The starting design was an antibody Fv modelled against a phage tail protein from Gammaproteobacteria, possibly a single domain of it. It sat on a largely helical surface, which it reached mainly through its heavy-chain loops. All structures and effects on binding described here were computed, and are plausible estimates rather than measurements.

Target sequence: MAKVTELKKPIKRGEKEITSINFQEPNSGSLRGLELMAIMRMDVTQVRKLVPRISDITEAEFDTLCPADLASVCADVVGFFME

Starting design: VH: QVQLQESGPGLVKPSETLSLTCTVSGGSVRSRGATWGWIRQPPGKGLEWIGSIYAYDVTVYNPSLKSRVTISVDTSKNQFSLKMNSMTAADTAVYYCARVYSTIEKGPGITRSSYFDYWGQGTLVTVSS VL: QSALTQPPSVSGAPGQRVAISCTGSSAKIGAGSNVHWYQQLPRTAPKLLIYGSNKRASGVPDRFSGSQSGTSASLVITGLQPEDEADYFCQSIPLGTLTIVFGTGTKVTVL

A model of the two together, with the target as the first chain:
């Protein structure tokens, strides 16, 4: 089940602006080598590693998220582990 | 409607390992977002959360018990289980399995909820030589 | 491990109002953490009574209500009935953790 995170501060990609992130549901491949407990706690380092595996956002682009958007991304990612 | 039933030994010797299973009926142990938990209650005392297992087999344990607890899922039997090593008399309790309903809500900030919406009947485990 | 604090017991006559407090640090009860309540009738498993601090579980009579303010939560029973005699437990998740914490429990006695 995919999830969409709307961004308050768009990501700039050249002349384009990305206003939302489409996350694909994780699987054992995309979760390989990650600290899943840390992701559940919203550890930014681990979430940063997962995001590029399940979306078209790079780590560099993730690093530009404002604090509110970072929290929103973390919450949506954690939502894949629960109802 | 989901129903839960604990099974396992009622008597465990000191230093041995407790092994309990919880059989899920009326639903799949691997249903989307399914989260399962174990709780215990010493006779005449309060409730103590032991641990929970989330999607992708992510386990979270009570810090005071973490070193000796393992929770796992057996999809083929539609069960989840608890193993607790090094049992002592202090571990004598009724053990409950339960379904966990967990949510994260966005608002002014982030709000977490986890609660137990279905419980098994409980099984008494006595630790005695 | 730290529990949420509840009074050990409360009592009331049939038809009266009783209230059960549930208190903890701001990490345990506060912004970002909801409080849930369970009823445990004698020699039975607990059952969910209130979730999300103030929502009644299915089948729970409207004489049961919950609220949360600051670092405290409350369960109120109005129109107390003999069948409400039970142990009641609150529960939350301390902020910044995934751990689940129960309250110390309150025995409600109907006089």
């Amino acid at each position: 089940m995919a999830k969409v995170t709307e961004l308050k501060k768009p990501i700039k990609r050249g002349e384009k602006e990305i206003t939302s992130i489409n996350f694909q549901e994780p699987n054992s491949g995309s979760l390989r080598g990650l600290e899943l407990m840390a992701i559940m706690r919203m550890d930014v380092t681990q979430v940063r590693k997962l995001v590029p595996r399940i979306s078209d956002i790079t780590e560099a682009e993730f690093d530009t998220l404002c604090p509110a958007d970072l929290a929103s991304v973390c919450a949506d990612v954690v939502g894949f582990f629960m109802e | 409607q989901v129903q839960l039933q604990e099974s396992g030994p009622g008597l465990v010797k000191p230093s041995e390992t407790l092994s309990l299973t919880c059989t899920v009926s009326g639903g799949s142990v691997r249903s989307r977002g399914a989260t399962w938990g174990w709780i215990r209650q010493p006779p005449g005392k309060g409730l103590e959360w032991i641990g929970s297992i989330y999607a992708y087999d992510v386990t979270v344990y009570n810090p005071s018990l973490k070193s000796r607890v393992t929770i796992s899922v057996d999809t083929s039997k539609n069960q989840f289980s608890l193993k607790m090593n090094s049992m002592t008399a202090a571990d004598t309790a009724v053990y409950y399995c339960a379904r966990v309903y967990s949510t994260i809500e966005k608002g002014p900030g982030i709000t977490r909820s986890s609660y137990f919406d279905y419980w098994g009947q409980g099984t008494l485990v006595t630790v005695s030589s | 491990q730290s529990a949420l604090t509840q009074p050990p017991s409360v009592s009331g006559a049939p038809g009266q109002r009783v209230a059960i407090s549930c208190t903890g640090s701001s990490a345990k009860i506060g912004a970002g953490s909801n409080v849930h309540w369970y009823q445990q009738l004698p020699r039975t498993a607990p059952k969910l009574l209130i979730y999300g601090s103030n929502k009644r579980a299915s089948g729970v009579p409207d004489r049961f209500s919950g609220s949360q303010s600051g670092t405290s939560a409350s369960l109120v029973i109005t129109g107390l009935q003999p069948e409400d005699e039970a142990d009641y437990f609150c529960q939350s998740i301390p902020l910044g953790t995934l751990t689940i914490v129960f309250g110390t429990g309150t025995k409600v006695t109907v006089l």

Binder residues carry the prefix H: (heavy chain) or L: (light chain) and are numbered sequentially along each chain; unprefixed residues belong to the target. CDR-H2 covered a hydrophobic patch formed by Leu31, Leu36, Met37, Met40 and Phe81. CDR-H3 lay along the target's C-terminal helix, CDR-H1 reached Met1 and Glu25, and CDR-L3 met Met40 and Arg41. Each mutant was made from, and compared with, the best design so far, termed the template.

H:Y54S+H:R112D replaced a tyrosine that rested against Met40 and an arginine that hydrogen-bonded to the Met40 backbone. With both mutations in place, predicted binding fell sharply. The complex could not be modelled reliably. Both short side chains may have failed to reach Met40, although their effects were not separated here.

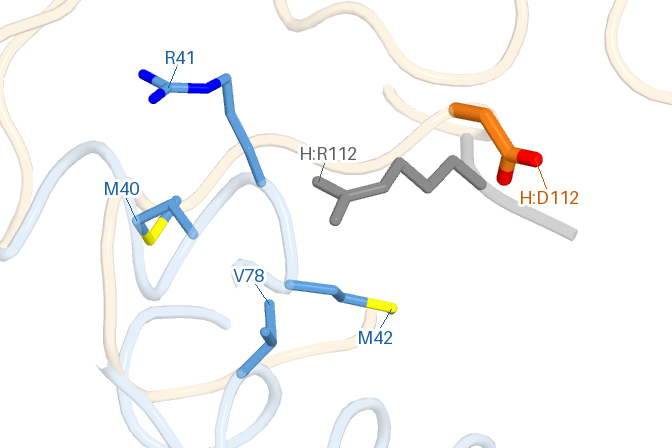
H:R112D laid onto the template's pose near Met40 and Arg41, with the old side chain gray, the new one orange and target residues blue. Dashes in these pictures mark polar contacts in a single prediction; the text goes by what most predictions agree on, which may be fewer bonds.

H:Y54D+L:L98I altered the same tyrosine and a CDR-L3 leucine that touched Met40 and Arg41. The pair was predicted to be highly unfavorable for binding. No dependable pose emerged. Placing a carboxylate beside a methionine seemed more disruptive than exchanging leucine for its isomer, but neither mutation was tested alone.

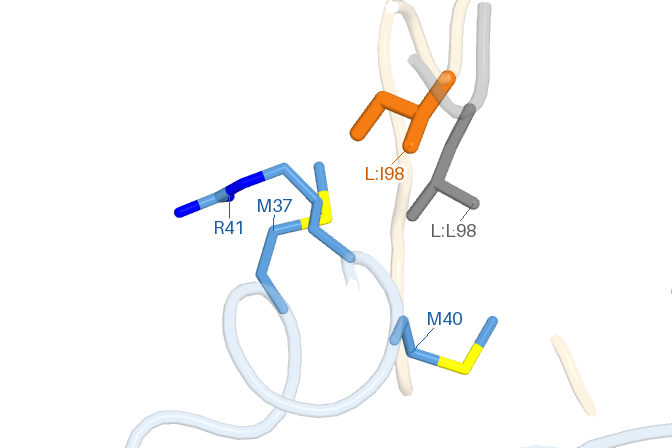
L:L98I laid onto the template's pose beside Met37, Met40 and Arg41.

H:R32S+H:Y54G removed the ring against Met40 together with a CDR-H1 arginine that touched Met1 and formed a salt bridge with Glu25. These changes within the binding region strongly disfavored modelled binding. The binder's placement became uncertain, plausibly because a charge pair and a nonpolar surface were given up at once.

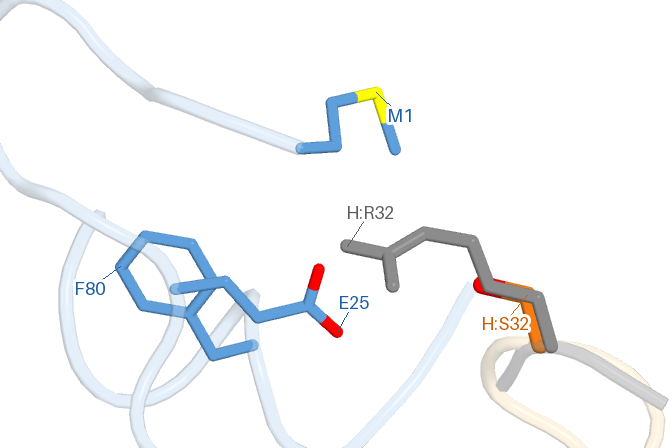
H:R32S superimposed on the template's pose near Met1, Glu25 and Phe80.

In H:Y56P+H:S102T, the original tyrosine had contacted Leu31 and Phe81 and hydrogen-bonded to the Pro26 backbone, while the serine had touched Met82. The best estimate was that the mutations greatly weakened binding. No reliable contacts could be assigned. Proline lacks the aromatic ring and might have distorted CDR-H2, though a contribution from threonine could not be excluded.

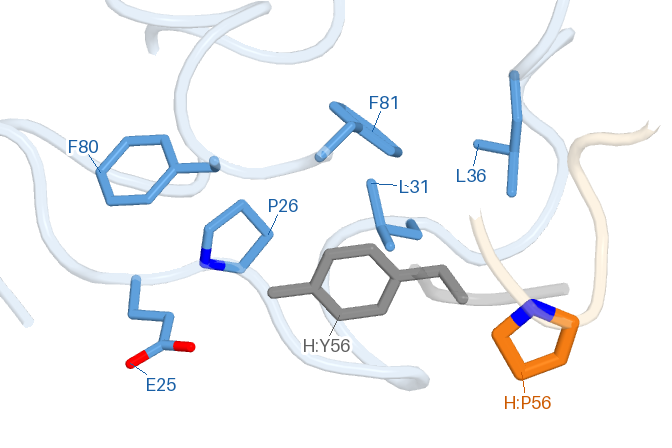
H:Y56P laid onto the template's pose among Pro26, Leu31 and Phe81.

H:K106Y+H:I110E changed two CDR-H3 residues. The lysine had paired with Asp76, hydrogen-bonded to Ser72 and lain against Ala75; the isoleucine had only grazed Met42, Ala71 and Ala75. This mutant was predicted to lose affinity. Its pose was unresolved, but removing a positive charge and adding a negative one probably suited the helix bearing Asp76 poorly.

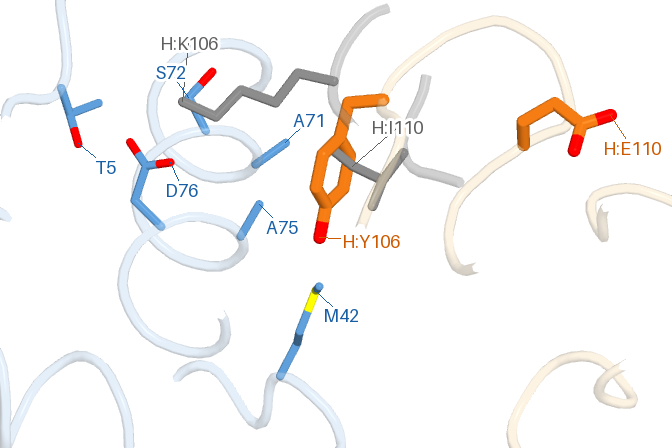
H:K106Y+H:I110E with Met42, Ala71, Ser72, Ala75 and Asp76.

H:Y54R exchanged the ring on Met40 for a long, charged side chain. In predicted binding, it made the binder inferior to the template. Arginine still lay against Met40, and contacts appeared between H:Arg32 and Glu83 and between H:Ile110 and Ala71. However, H:Ala55 lost Phe81, and H:Tyr56 lost both Leu31 and its bond to Pro26. The arginine's aliphatic stem apparently stood in for part of the ring while the neighboring residues became less well seated.

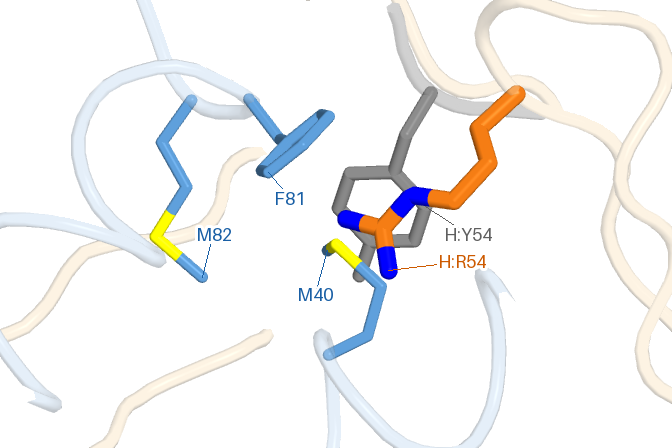
H:Y54R beside Met40, Phe81 and Met82.

H:R32S+H:Y54N put small polar residues in place of the arginine paired with Glu25 and the tyrosine on Met40. With these in place, computed binding dropped steeply. No trustworthy complex resulted. Asparagine presumably covered the methionine poorly, and the cost of losing the salt bridge remained unknown.

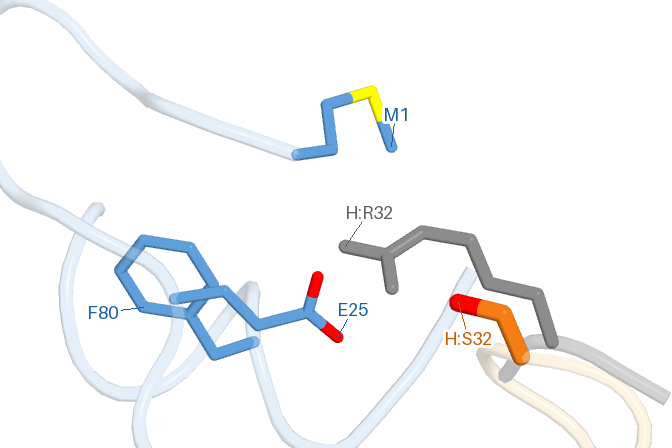
H:R32S laid onto the template's pose, with Met1, Glu25 and Phe80.

H:Y56L substituted an aliphatic side chain for the tyrosine that engaged Pro26, Leu31 and Phe81. It was computed to be unfavorable for binding. Leucine retained only the Phe81 contact, which suggested that hydrophobicity was insufficient without the reach and flat shape of a ring.

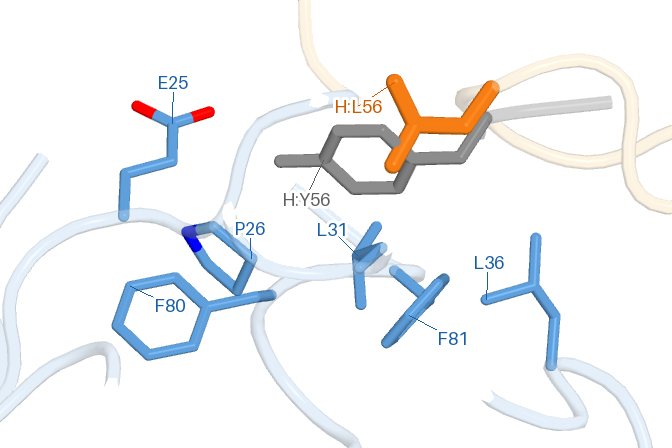
H:Y56L among Pro26, Leu31, Leu36 and Phe81.

H:Y56F+H:T103A removed the hydroxyl from the tyrosine bonded to Pro26 and shortened a CDR-H3 threonine that brushed Met82. These changes had a roughly neutral influence on predicted binding and were not retained. Phenylalanine lay against Pro26, Leu31 and Phe81 without the hydrogen bond, and alanine still skimmed Met82. The ring therefore seemed to matter more than its hydroxyl.

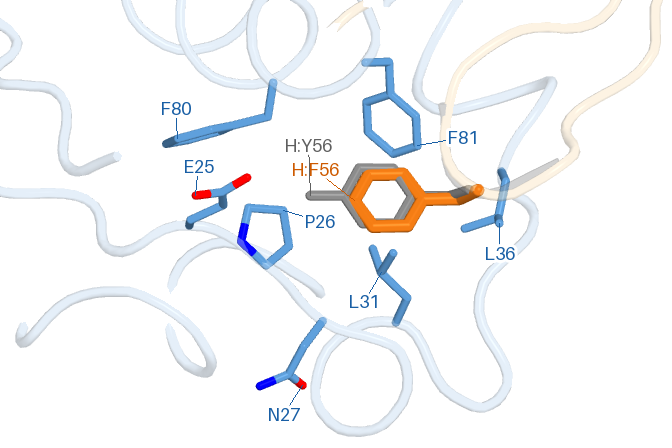
H:Y56F among Glu25, Pro26, Leu31 and Phe81.

H:V58Y enlarged a CDR-H2 valine nestled against Leu36, Met37 and Phe81. The prediction was that it weakened binding. Tyrosine kept Leu36 and Met37 but not Phe81. H:Ala55 also lost Phe81 and H:Arg32 lost Met1, while H:Ile110 gained Ala71. The larger side chain may have propped the loop away from Phe81.

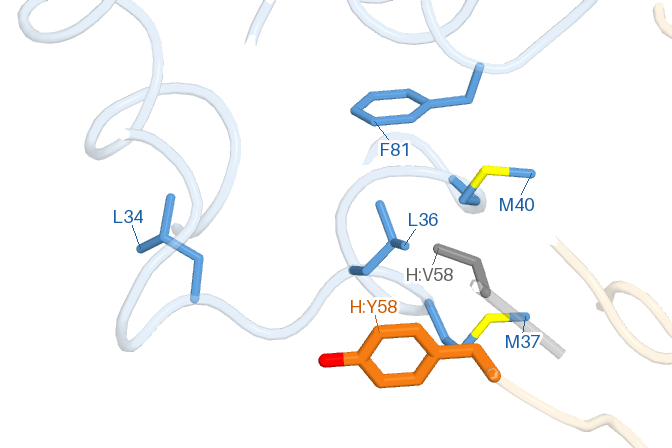
H:V58Y beside Leu36, Met37 and Phe81.

H:Y56V+H:V58R changed two residues that shared Phe81 and between them covered Leu31, Leu36 and Met37. The mutant was expected to lose much of its affinity. It could not be placed with confidence, probably because a ring had been removed and a charge introduced over the same hydrophobic patch.

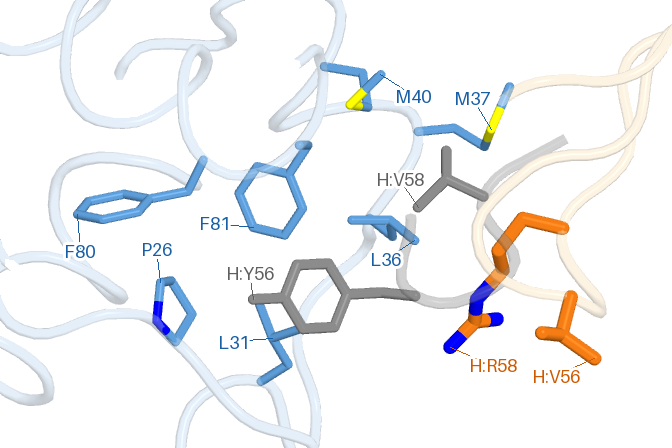
H:Y56V+H:V58R with Pro26, Leu31, Leu36, Met37 and Phe81.

H:Y54S shortened the tyrosine on Met40, with no accompanying mutation. In modelled binding, it left the binder far inferior to the template. No credible pose was found. This mutation alone thus sufficed for a large predicted loss, suggesting that small residues at this position could also have accounted for the earlier double mutants containing them.

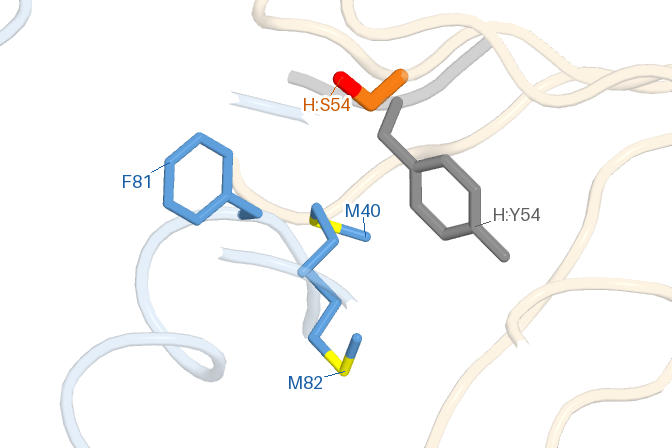
H:Y54S laid onto the template's pose near Met40, Phe81 and Met82.

H:V58Q placed a polar amide where valine had met Leu36, Met37 and Phe81. With it in place, predicted binding fell. Glutamine held Leu36 and Met37, and H:Tyr56 gained Leu36, but both H:Gln58 and H:Ala55 were out of contact with Phe81. As with tyrosine, a longer side chain appeared to fit less well than compact valine.

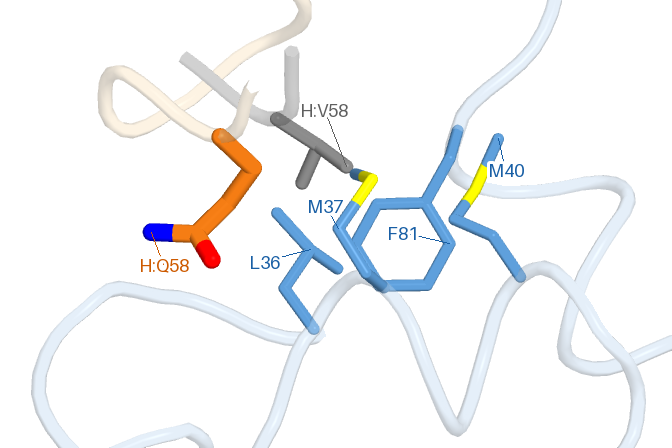
H:V58Q beside Leu36, Met37, Met40 and Phe81.

H:T35Q+L:L98D altered a CDR-H1 threonine at the fringe of Phe81 and the leucine on Met40 and Arg41. The pair was about neutral for computed binding, and the template was kept. Glutamine hydrogen-bonded to the Met82 backbone, while aspartate touched only Arg41. H:Ala55 gained a backbone hydrogen bond with Phe81, H:Tyr56 bonded to Glu25, and H:Val60 reached Met40. These gains may have been offset by losses, since H:Arg32 gave up its Glu25 salt bridge, H:Tyr101 left Glu83 and H:Lys106 left Ala75.

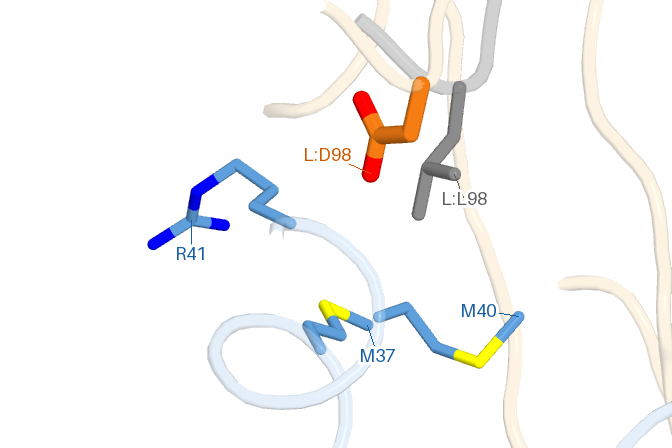
L:L98D beside Met37, Met40 and Arg41.

H:A55R lengthened a CDR-H2 alanine that touched Phe81. This change within the binding region favored predicted binding, and the mutant became the template. Arginine kept the Phe81 contact, formed a salt bridge with Glu25 and hydrogen-bonded to the Phe80 backbone, while its own backbone bonded to that of Phe81. H:Tyr101 lost Glu83. The benefit likely came from reaching polar partners at the rim of the hydrophobic patch while preserving the packing within it.

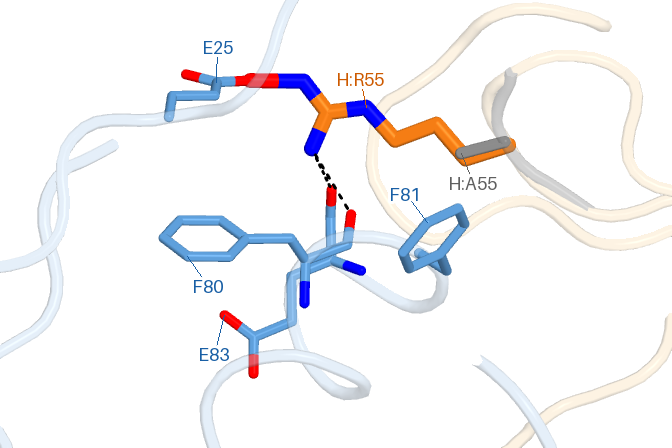
H:A55R with Glu25, Phe80, Phe81 and Glu83.

H:R112M+L:G96P, added to the template carrying H:A55R, replaced the arginine bonded to the Met40 backbone and a CDR-L3 glycine that scarcely reached Arg41. The estimate was that the pair strengthened binding, and both mutations were kept. Methionine settled against Met82, while proline remained marginal to Arg41. The L:Thr97 backbone gained a hydrogen bond to Arg41, and H:Ile104 traded Met42 and Ala75 for Glu83, which it both touched and bonded through its backbone. Methionine may have supplied useful nonpolar contact and proline may have steadied CDR-L3, but neither could be credited separately.

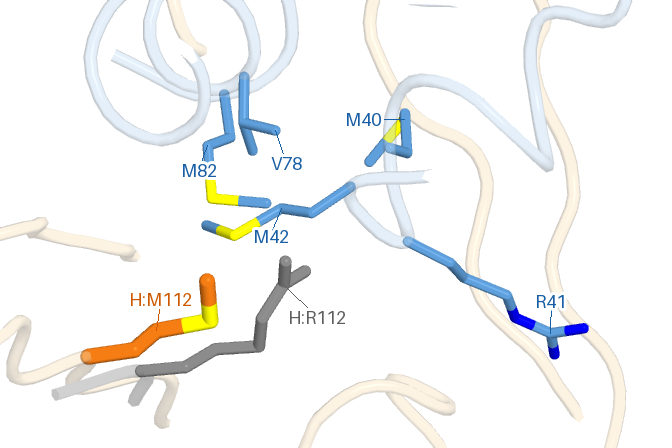
H:R112M among Met40, Arg41, Val78 and Met82.

The best design overall was H:A55R+H:R112M+L:G96P. Its predicted binding was far better than that of the starting design, and its interface was modelled with moderate confidence.

Final design: VH: QVQLQESGPGLVKPSETLSLTCTVSGGSVRSRGATWGWIRQPPGKGLEWIGSIYRYDVTVYNPSLKSRVTISVDTSKNQFSLKMNSMTAADTAVYYCARVYSTIEKGPGITMSSYFDYWGQGTLVTVSS VL: QSALTQPPSVSGAPGQRVAISCTGSSAKIGAGSNVHWYQQLPRTAPKLLIYGSNKRASGVPDRFSGSQSGTSASLVITGLQPEDEADYFCQSIPLPTLTIVFGTGTKVTVL

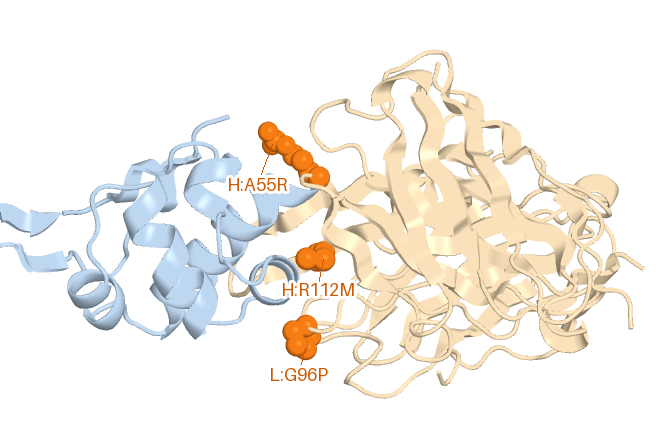
The whole final complex, with the target pale blue, the binder pale orange and the side chains introduced by H:A55R+H:R112M+L:G96P as orange spheres.

Taken together, the predictions favored a binder whose CDR-H2 closely fitted the target's hydrophobic patch. This meant a large aromatic residue, H:Tyr54, against Met40; a tyrosine or phenylalanine ring at H:56 against Pro26, Leu31 and Phe81; and compact, nonpolar H:Val58 against Leu36, Met37 and Phe81. At the rim, they favored H:Arg55 reaching Glu25 and the Phe80 backbone. The best design also retained the salt bridges from H:Arg32 to Glu25 and from H:Lys106 to Asp76, though neither was tested alone. H:Met112, on Met82, and L:Pro96 were favored as a pair, while H:35, H:103 and L:98 tolerated change in some combinations.

The predictions argued most strongly against small residues at H:54, where even arginine fell short of tyrosine. They also disfavored the nonaromatic residues tried at H:56, bulky or polar residues at H:58, and the combined loss of H:Lys106 and addition of an acidic residue at H:110.